# Reading an acylphosphatase surface, one substitution at a time

Let's begin with the surface itself. Our target is an acylphosphatase from the Patescibacteria group, perhaps just one domain of a longer protein. Acylphosphatases are small enzymes that hydrolyse acyl phosphates. The patch our binder covers combines a helical stretch with neighbouring strands, and it mixes greasy side chains, charged side chains and exposed backbone.

The binder is a nanobody, a single antibody domain that reaches its target through three loops: CDR1, CDR2 and CDR3. Residues are numbered sequentially along each chain shown, not by an antibody scheme.

The target sequence: MLKHINIKIYGNVQGVGFRQAIKAKADSLNITGYTRNIPNGSVYVESEGEEGNLNKLVEWCNDGPETAEVDSVKVEDGQIKEFDDFKAL

The starting nanobody: QVQLQESGGGLVQAGGSLRLSCTVSGRDFRSGPVGWFRQAAGKGREFVAAMYWIVDLKYHTDSVKGRFTISKDSAKNTMYLQMNSLKPEDTAVYYCAHIVNVRSRTRPSGVDNWGQGTQVTVSS

Computed backbone of the complex, before any changes:
């Protein structure tokens, strides 16, 4: 079953390769959507895929790439948008 | 702010079972995890278990794996800790906790608000 979640990642998370790492992880899990930096210093993700794979993406985001320091990962439900791929914007 | 209320503590014989409940309310409480810590007499608060509301991610400390199970009822805004095969060493005050720092989710410093606590006493 296709599910959509929004993920907000806070900490020392911009300028550390996080968006490219998210894209690589999402691609490996057949997750579509996008990630972008937010002016408040956070990283934002919209992601669609199988629930089990979305759980794995969130679990990975708690750690992030080695260069990041993740303080908080917040998750919200969202409506299906039917993305075709995953983009790091 | 997030508010937490525990219930379900009590006295139980070793080998027995008990289910704790934590009702959660407040702004944005669903976006992050809620968990359980416990504090035995004369000791600090130690992590027991946690889970997210929106995704099925659960964490249990090693000493309770296989015996304790965290679960949720999102319609009731309630998280549960099912405690089976209880041992005297499980005796403690159990606190529900709103976890805000994922790098410190197993430490009290990662928690921004606590419930009042519920006593669990396991007799031999």
């Amino acid at each position: 079953m296709l599910k959509h979640i929004n993920i907000k990642i806070y900490g020392n998370v911009q300028g550390v390769g996080f968006r490219q790492a998210i894209k690589a992880k999402a691609d490996s899990l057949n997750i579509t959507g996008y990630t972008r930096n937010i002016p408040n210093g956070s990283v934002y993700v919209e992601s669609e895929g199988e629930e089990g794979n979305l759980n794995k993406l969130v679990e990975w985001c708690n750690d992030g790439p080695e260069t990041a320091e993740v303080d908080s990962v917040k998750v919200e439900d969202g409506q299906i948008k039917e993305f075709d791929d995953f983009k790091a914007l | 702010q997030v508010q937490l209320q525990e219930s379900g503590g009590g006295l139980v014989q070793a080998g027995g079972s008990l289910r704790l409940s934590c009702t959660v309310s407040g702004r944005d409480f669903r976006s992050g995890p809620v968990g359980w810590f416990r504090q035995a007499a004369g000791k600090g608060r130690e992590f027991v278990a946690a889970m997210y509301w929106i995704v099925d991610l659960k964490y249990h400390t090693d000493s309770v794996k296989g015996r304790f199970t965290i679960s949720k009822d999102s319609a009731k805004n309630t998280m549960y800790l099912q405690m089976n095969s209880l041992k005297p060493e499980d005796t403690a005050v159990y606190y529900c906790a709103h976890i805000v720092n994922v790098r410190s989710r197993t430490r009290p410093s990662g928690v921004d608000n606590w419930g009042q606590g519920t006593q669990v006493t396991v007799s031999s």

One caution before we look closer: the structures are computed, and every effect I report rests on how a structure prediction model rates the interface, not on a measurement.

In the starting model, CDR2 does much of the work. Its Y52, I54, V55, D56, L57 and Y59 spread over the target's helix (N55, V58, E59, N62) and strands (K3 and V75 to D77). From CDR1, S31 pairs with V75. From CDR3, N101, V102 and R103 meet the strand around V70 and D71. This is our first baseline. Each variant changes the current baseline, and a substitution is kept only if the prediction improves.

## 1. V102→G

We start in CDR3. The binder's V102 packs on the target's N62 and S72, and its backbone pairs with that of D71. Glycine removes the side chain altogether.

Put simply, V102→G is predicted to make this binder stick to the target less tightly, a plain loss. The baseline stays.

In the model, G102 only grazes N62, V70, D71 and S72, and the pairing with D71 is gone. Nearby, the binder's R103 also loses its hydrogen bond to the backbone of V70. The likely reason is that glycine has no side chain to fill the space valine occupied.

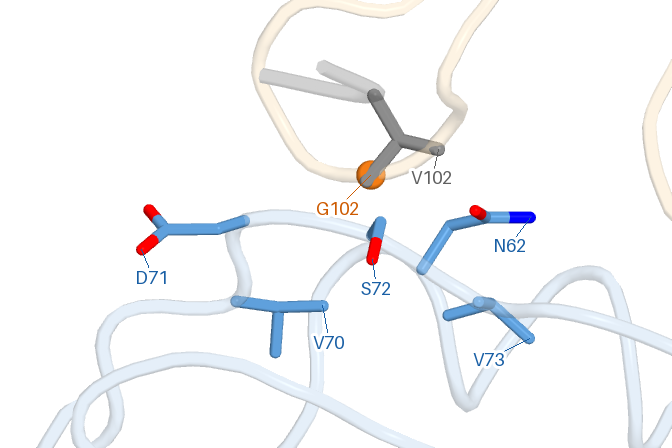
V102→G in close-up, with the old side chain in gray, the new one in orange and target residues N62, V70, D71, S72 and V73 in blue. Dashes in these pictures mark polar contacts in a single prediction; only those that persist from model to model count as bonds in the text.

## 2. V55→Y

Now CDR2. V55 is a compact, greasy residue packing on V58 of the target's helix. Tyrosine is larger, aromatic, and carries a hydroxyl group.

In this binder, V55→Y is predicted to reduce binding, and by a wide margin. We keep the baseline.

The model no longer settles on a trustworthy placement, so there are no new contacts to interpret. Tyrosine's extra bulk is a reasonable suspect at a spot filled by valine.

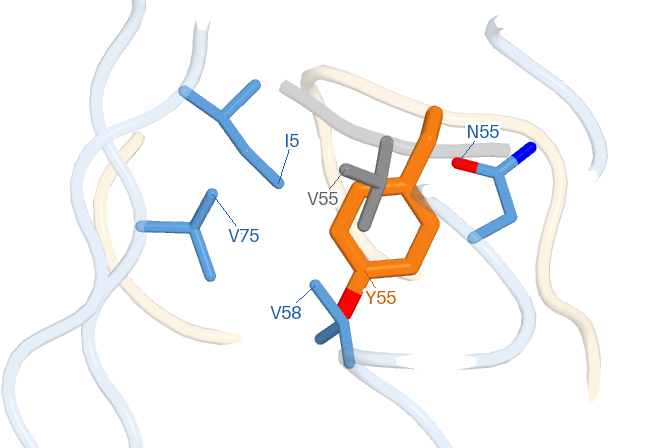
V55→Y in close-up, with target residues I5, N55, V58 and V75.

## 3. D56→S

Next door, D56 uses its backbone to hydrogen bond with the target's N55. Serine is smaller and gives up the negative charge.

Predicted affinity of the binder for the target following D56→S, with the baseline as reference, is maintained. With no clear gain, the substitution is not carried forward.

S56 now hydrogen bonds to the target's E51 instead of N55. Some neighbours shift too: the binder's L57 no longer packs on N55, while V55 moves from V58 to I5. Perhaps the new polar contact makes up for the old one, and aspartate's charge seems not to be essential.

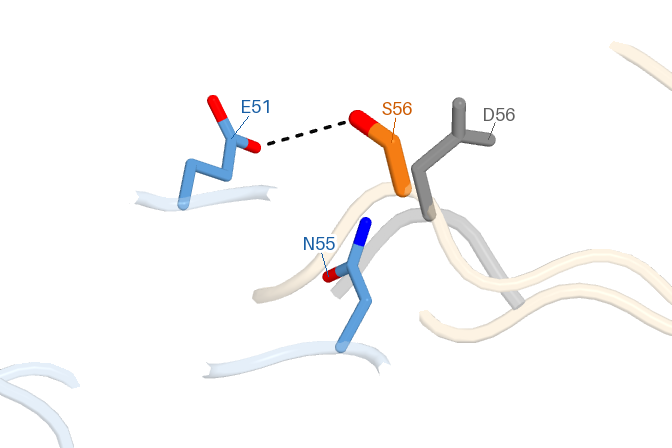
D56→S in close-up, with target residues E51 and N55.

## 4. V55→K

Back to V55 and its packing on V58. This time the replacement is lysine, long and positively charged.

As far as binding the target goes, V55→K is predicted to be strongly detrimental. The baseline is unchanged.

Again there is no reliable pose to read. Lysine shares with tyrosine a larger size than valine, so excess size may be the common problem; lysine's charge could add to it beside a greasy residue like V58.

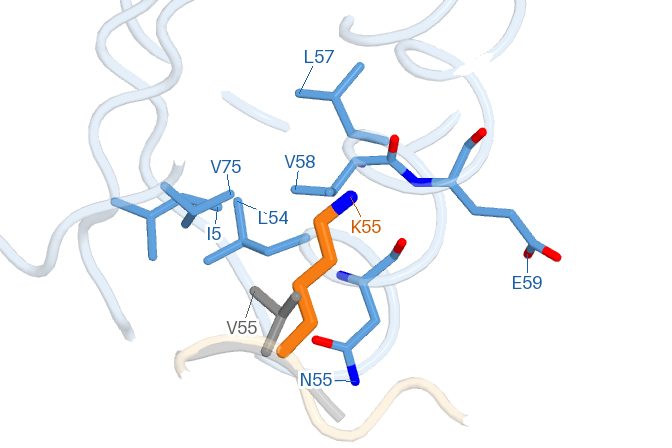
V55→K in close-up, laid onto the earlier design's pose, with target residues including I5, N55, V58, E59 and V75.

## 5. S31→R

Over to CDR1. S31 is small and polar. It packs on the target's K74, and its backbone pairs with that of V75. Arginine brings length and a positive charge.

Variant S31→R is predicted to behave as a compromised binder, plainly weaker than the baseline, which stays in place.

Yet the contact list looks richer. R31 keeps K74 and the pairing with V75, then adds packing and a salt bridge with E76. It also sits close to K8, another positive charge. Repulsion there may outweigh the new salt bridge. The lesson is that more contacts need not mean a better prediction.

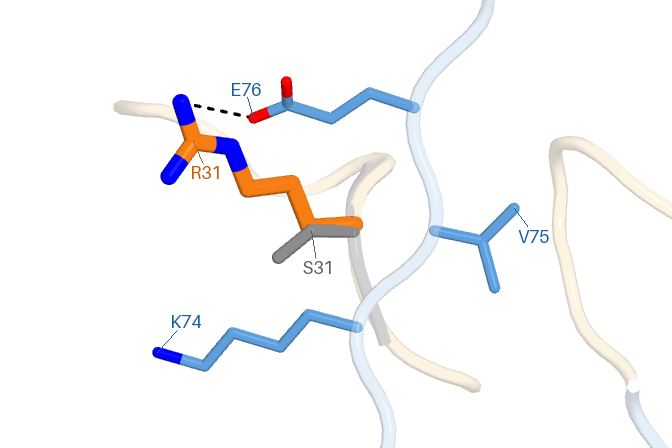
S31→R in close-up, with target residues K74, V75 and E76.

## 6. I54→P

I54, in CDR2, packs on V75, E76 and D77, and its backbone hydrogen bonds to K3. Proline is smaller, and its ring stiffens the chain.

Put simply, I54→P is predicted to make this binder stick to the target much less tightly. The baseline holds.

The model offers no placement it can stand behind. Proline probably fills less of the space that isoleucine occupies along the strand, and its rigidity may not suit the loop.

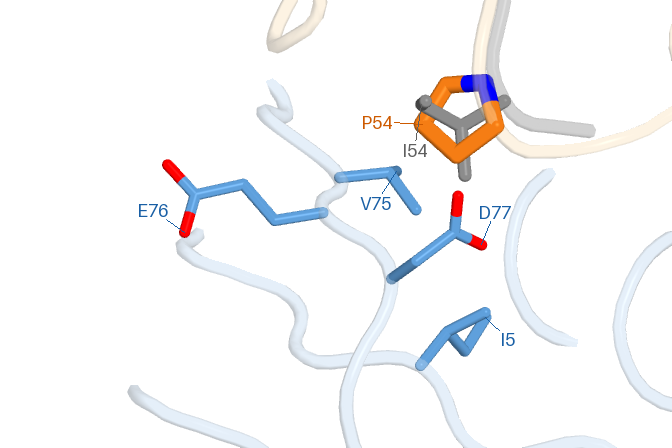
I54→P in close-up, with target residues I5, V75, E76 and D77.

## 7. Y52→G

Y52 hydrogen bonds to N62 on the helix and packs on V75 on the strand, so it touches both parts of the surface. Glycine takes the whole side chain away.

In this binder, Y52→G is predicted to reduce binding severely. We stay with the baseline.

With no dependable pose, we can't trace what replaces those contacts. Still, glycine has no side chain with which to make either one, and that is the simplest explanation.

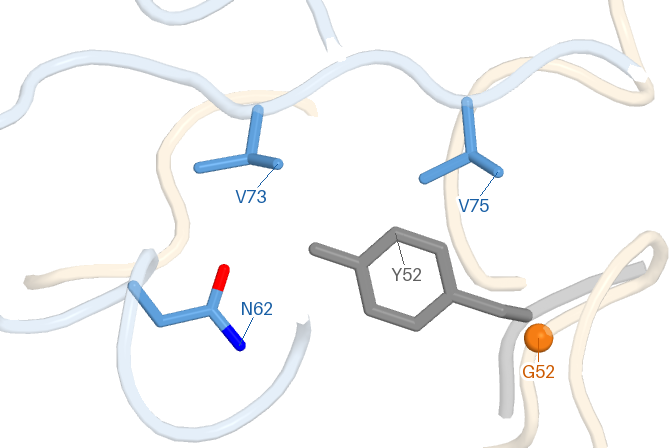
Y52→G in close-up, with target residues N62, V73 and V75.

## 8. Y52→R

Same position, same starting contacts with N62 and V75. Arginine is long and flexible, with a charged, polar end.

Predicted affinity of the binder for the target following Y52→R, with the baseline as reference, increases by a large amount. This substitution is carried forward, so R52 is now part of the baseline.

R52 gives up N62 and V75. Instead it packs on V58, and its side chain hydrogen bonds to the backbone of V73. The binder's V55 also gains packing on I5. An arginine can pack along its length and hydrogen bond at its end, which may suit a site offering both greasy side chains and exposed backbone.

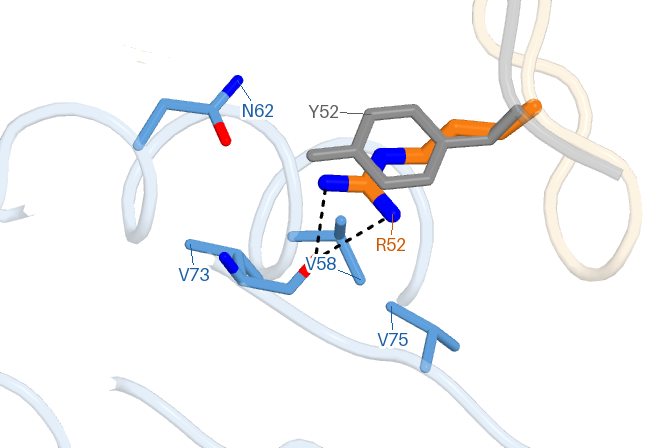
Y52→R in close-up, with target residues V58, N62, V73 and V75.

## 9. V100→P

In CDR3, V100 sits at the margin of the interface, with only slight contact to D71 and S72. Proline keeps the residue nonpolar but restricts the backbone.

As far as binding the target goes, V100→P is predicted to be highly detrimental. The baseline carries on.

The binder has no settled position in this model. Such slight contacts don't explain so large a drop. Proline's stiffness may disturb the shape of the loop, but that is only an inference.

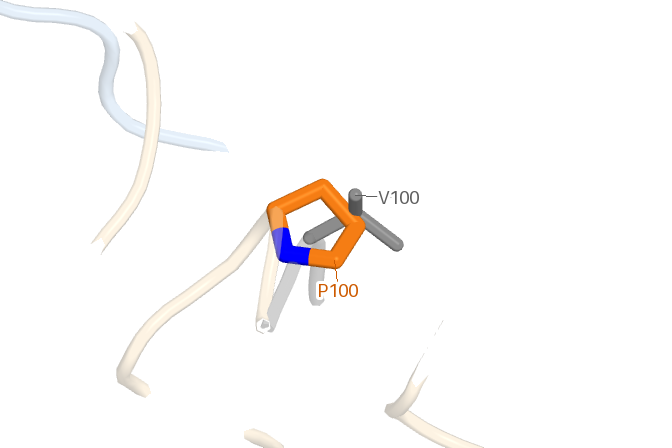
V100→P in close-up, laid onto the earlier design's pose, with no target residue close enough to be drawn.

## 10. I54→S

We return to I54, with its backbone hydrogen bond to K3 and its packing on V75, E76 and D77. Serine is small and polar.

Variant I54→S is predicted to behave as a badly compromised binder. The baseline remains.

No firm pose emerges. Like proline, serine offers less greasy bulk than isoleucine, so lost packing along the strand is a sensible reading of both results.

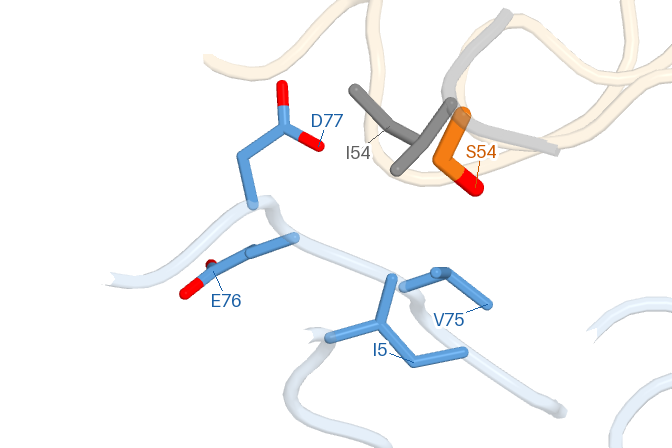
I54→S in close-up, laid onto the earlier design's pose, with target residues I5, V75, E76 and D77.

## 11. S31→P

S31 still packs on K74 and pairs, backbone to backbone, with V75. Proline replaces it here.

Put simply, S31→P is predicted to make this binder stick to the target far less tightly. It is set aside.

The model can't place this variant with any assurance. Proline lacks the backbone N–H of other residues and is less flexible, so it may be poorly suited to a position that relies on backbone pairing.

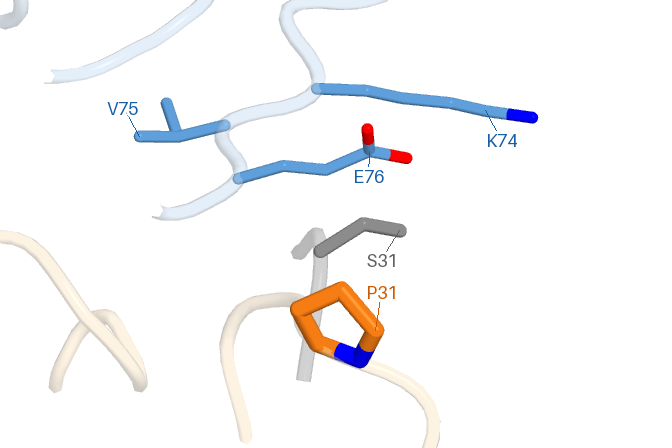
S31→P in close-up, laid onto the earlier design's pose, with target residues K74, V75 and E76.

## 12. S31→F

The same serine, with the same K74 and V75 contacts, now gives way to phenylalanine, which is large, aromatic and nonpolar.

In this binder, S31→F is predicted to reduce binding drastically. The baseline is kept.

Once more, the prediction gives no pose worth interpreting. A large ring in place of a small serine may simply be too bulky here.

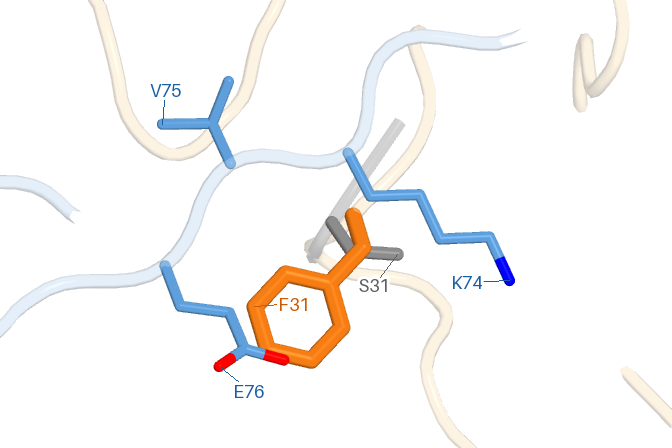
S31→F in close-up, laid onto the earlier design's pose, with target residues K74, V75 and E76.

## 13. V102→I

Back in CDR3, V102 packs on N62 in the current baseline. Isoleucine is just one carbon larger and equally greasy.

Predicted affinity of the binder for the target following V102→I, with the baseline as reference, is maintained. Valine stays.

I102 now makes a backbone hydrogen bond to N62. The two side chains are so alike in size and character that a similar result is unsurprising.

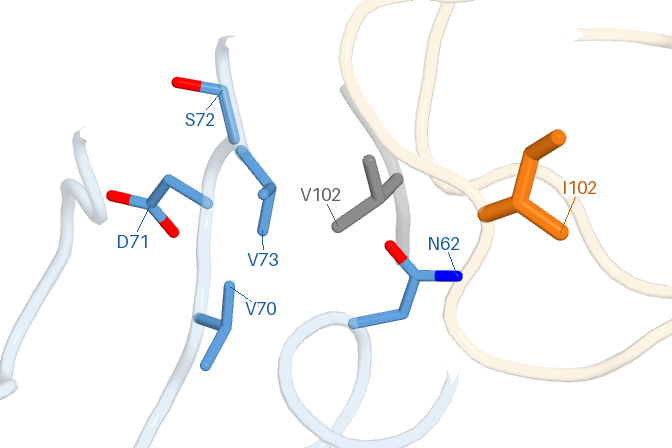
V102→I in close-up, with target residues N62, V70, D71, S72 and V73.

## 14. R107→E

R107 lies further along CDR3 and has no steady contact with the target. Glutamate reverses its charge from positive to negative.

As far as binding the target goes, R107→E is predicted to be beneficial, a plain gain. We carry it forward: the baseline now has R52 and E107.

E107 makes no steady contact either, so the contacts don't explain the gain. The charge reversal might act at a distance or within the binder, but the model doesn't tell us which.

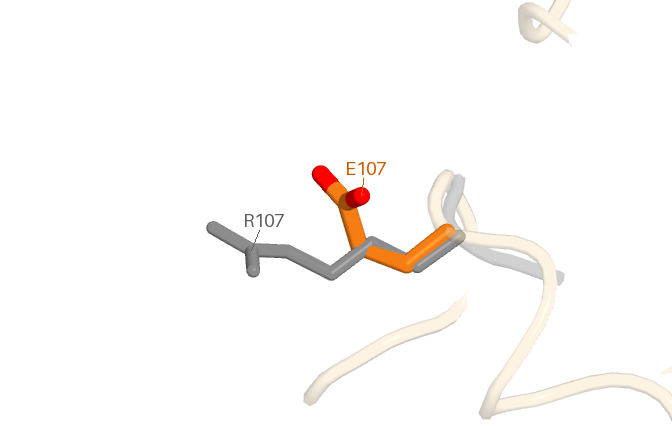
R107→E in close-up, with no target residue close enough to be drawn.

## 15. R52→Y

This puts the original tyrosine back at position 52 while keeping E107. In the baseline, R52 packs on V58 and V73 and hydrogen bonds to the backbone of V73.

Variant R52→Y is predicted to behave as a much poorer binder than the baseline, so arginine stays.

Y52 regains N62 and V75 and even hydrogen bonds to the backbone of V73. What goes missing is packing: its own on V58, and that of neighbouring V55, L57 and V102 on I5, N55 and V70. Since hydrogen bonds are plentiful here, the lost packing is the likelier reason.

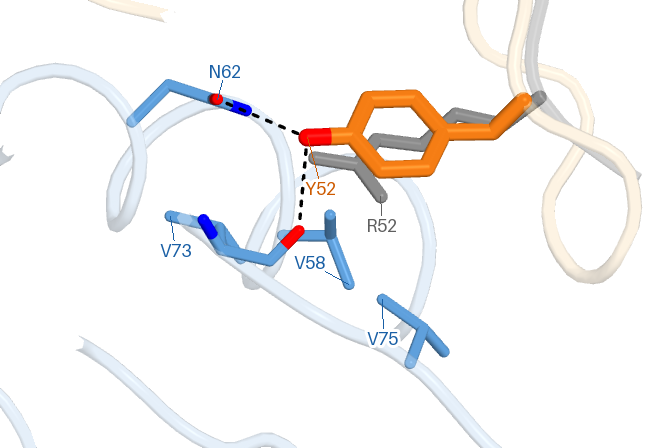
R52→Y in close-up, with target residues V58, N62, V73 and V75.

## 16. V102→F

V102 now packs on N62, V70 and S72, with its backbone paired to D71. Phenylalanine is still greasy, but much larger.

Put simply, V102→F is predicted to make this binder stick to the target far less tightly. Valine is retained.

There is no confident arrangement to examine. Because isoleucine is tolerated here, greasiness is not the issue; the size of the aromatic ring probably is.

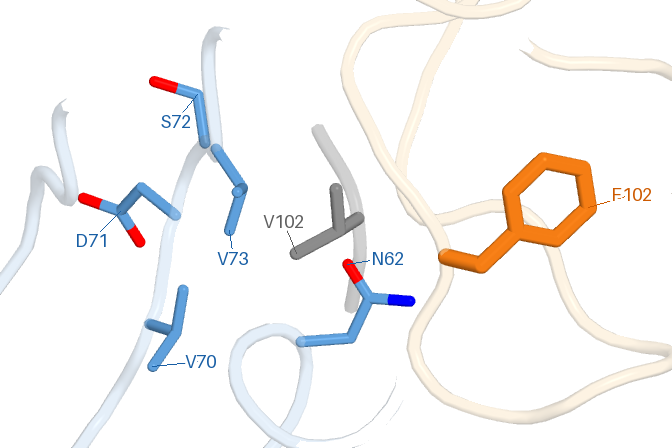
V102→F in close-up, laid onto the earlier design's pose, with target residues N62, V70, D71, S72 and V73.

## 17. G32→Y

G32 sits beside S31 in CDR1 and makes no steady contact with the target. Tyrosine gives this bare position a large aromatic side chain.

In this binder, G32→Y is predicted to boost binding, again a plain gain. It joins the baseline alongside R52 and E107.

Y32 packs on V73 and K74. The binder's D28 also begins to pack on K74 and forms a salt bridge with it. Some packing is lost, by R52 on V73 and by R103 on V70. The new aromatic surface over the strand probably more than makes up for that.

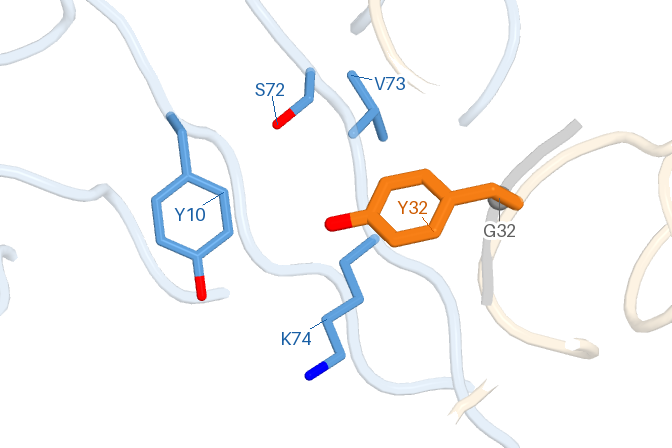
G32→Y in close-up, with target residues Y10, S72, V73 and K74.

## 18. S31→K

One more look at S31, still against K74 and paired with V75. Lysine is long and positively charged.

Predicted affinity of the binder for the target following S31→K, with the baseline as reference, decreases sharply. Serine remains.

The model finds no convincing pose. Placing a positive lysine against the target's own K74 invites repulsion, and lysine is also far larger than serine.

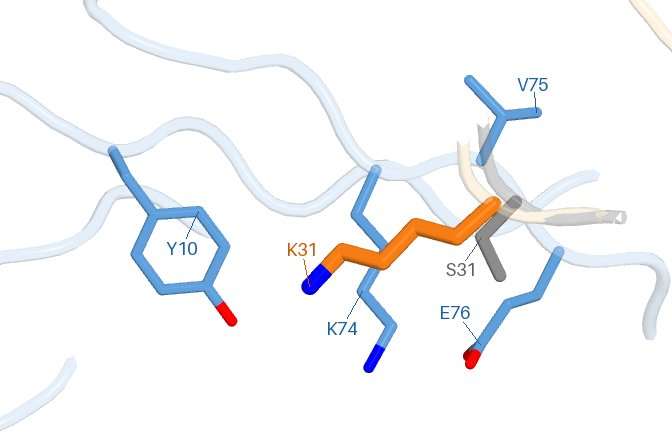
S31→K in close-up, laid onto the earlier design's pose, with target residues Y10, K74, V75 and E76.

## 19. D56→E

Finally, D56, whose backbone hydrogen bonds to N55. Glutamate keeps the negative charge and is one carbon longer.

As far as binding the target goes, D56→E is predicted to be neutral. Aspartate stays.

E56 keeps the same backbone hydrogen bond to N55. That contact doesn't depend directly on the side chain, which may be why the extra length matters so little.

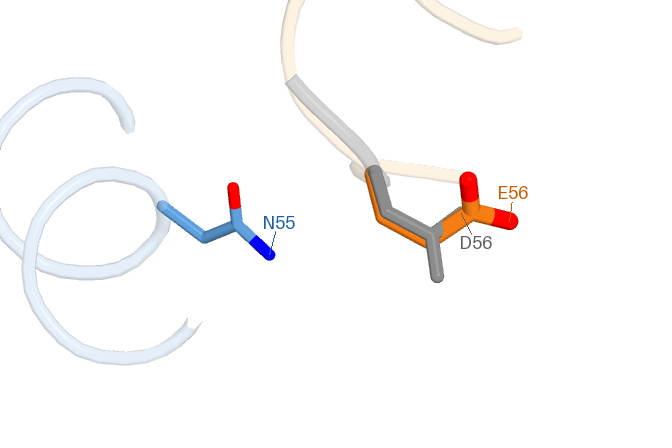
D56→E in close-up, with target residue N55.

## The design we end with

The overall best design carries Y52→R, R107→E and G32→Y, and is predicted to bind far better than the starting nanobody. Whether it really binds is unknown.

The final nanobody: QVQLQESGGGLVQAGGSLRLSCTVSGRDFRSYPVGWFRQAAGKGREFVAAMRWIVDLKYHTDSVKGRFTISKDSAKNTMYLQMNSLKPEDTAVYYCAHIVNVRSRTEPSGVDNWGQGTQVTVSS

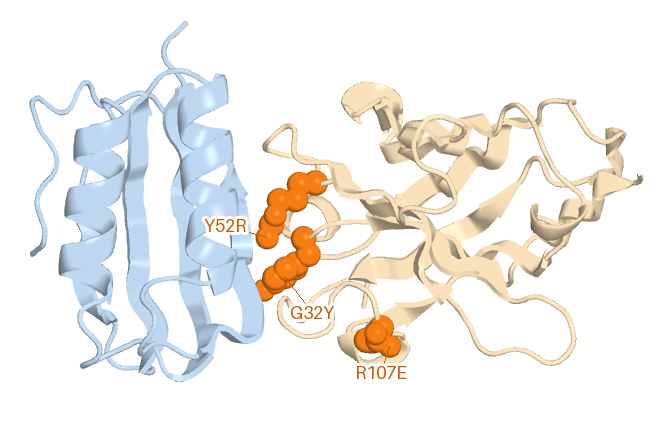
The whole final complex, with the target in pale blue, the binder in pale orange and the side chains that differ from the start as orange spheres.

## What this target wants from a binder

The predictions favor a binder that packs snugly across helix and strand. In CDR2, position 52 favors a long arginine that reaches V58 and the backbone of V73; glycine and tyrosine both do much worse. Position 54 favors isoleucine along V75 to D77, where proline and serine fail. Position 55 favors compact valine near V58, with tyrosine and lysine both too large or otherwise unsuited. Position 56 is forgiving: aspartate, serine and glutamate come out about equal.

In CDR1, keep serine at 31, close to K74 and V75. Everything tried there is larger and does worse, whether charged, aromatic or rigid. Right beside it, position 32 favors tyrosine over glycine, packing on V73 and K74.

In CDR3, position 102 favors a mid-sized greasy residue, valine or isoleucine, against N62 and the strand from V70 to S72. Glycine is too little and phenylalanine apparently too much. Avoid proline at 100, even though that residue hardly meets the target. Glutamate at 107 is favored over arginine, for reasons the contacts leave open.

So match side-chain size to each spot, keep added positive charge away from K8 and K74, and protect the backbone pairing with V75 and D71. And don't judge a substitution by its number of contacts alone: S31→R gains a salt bridge and is still predicted to bind less well.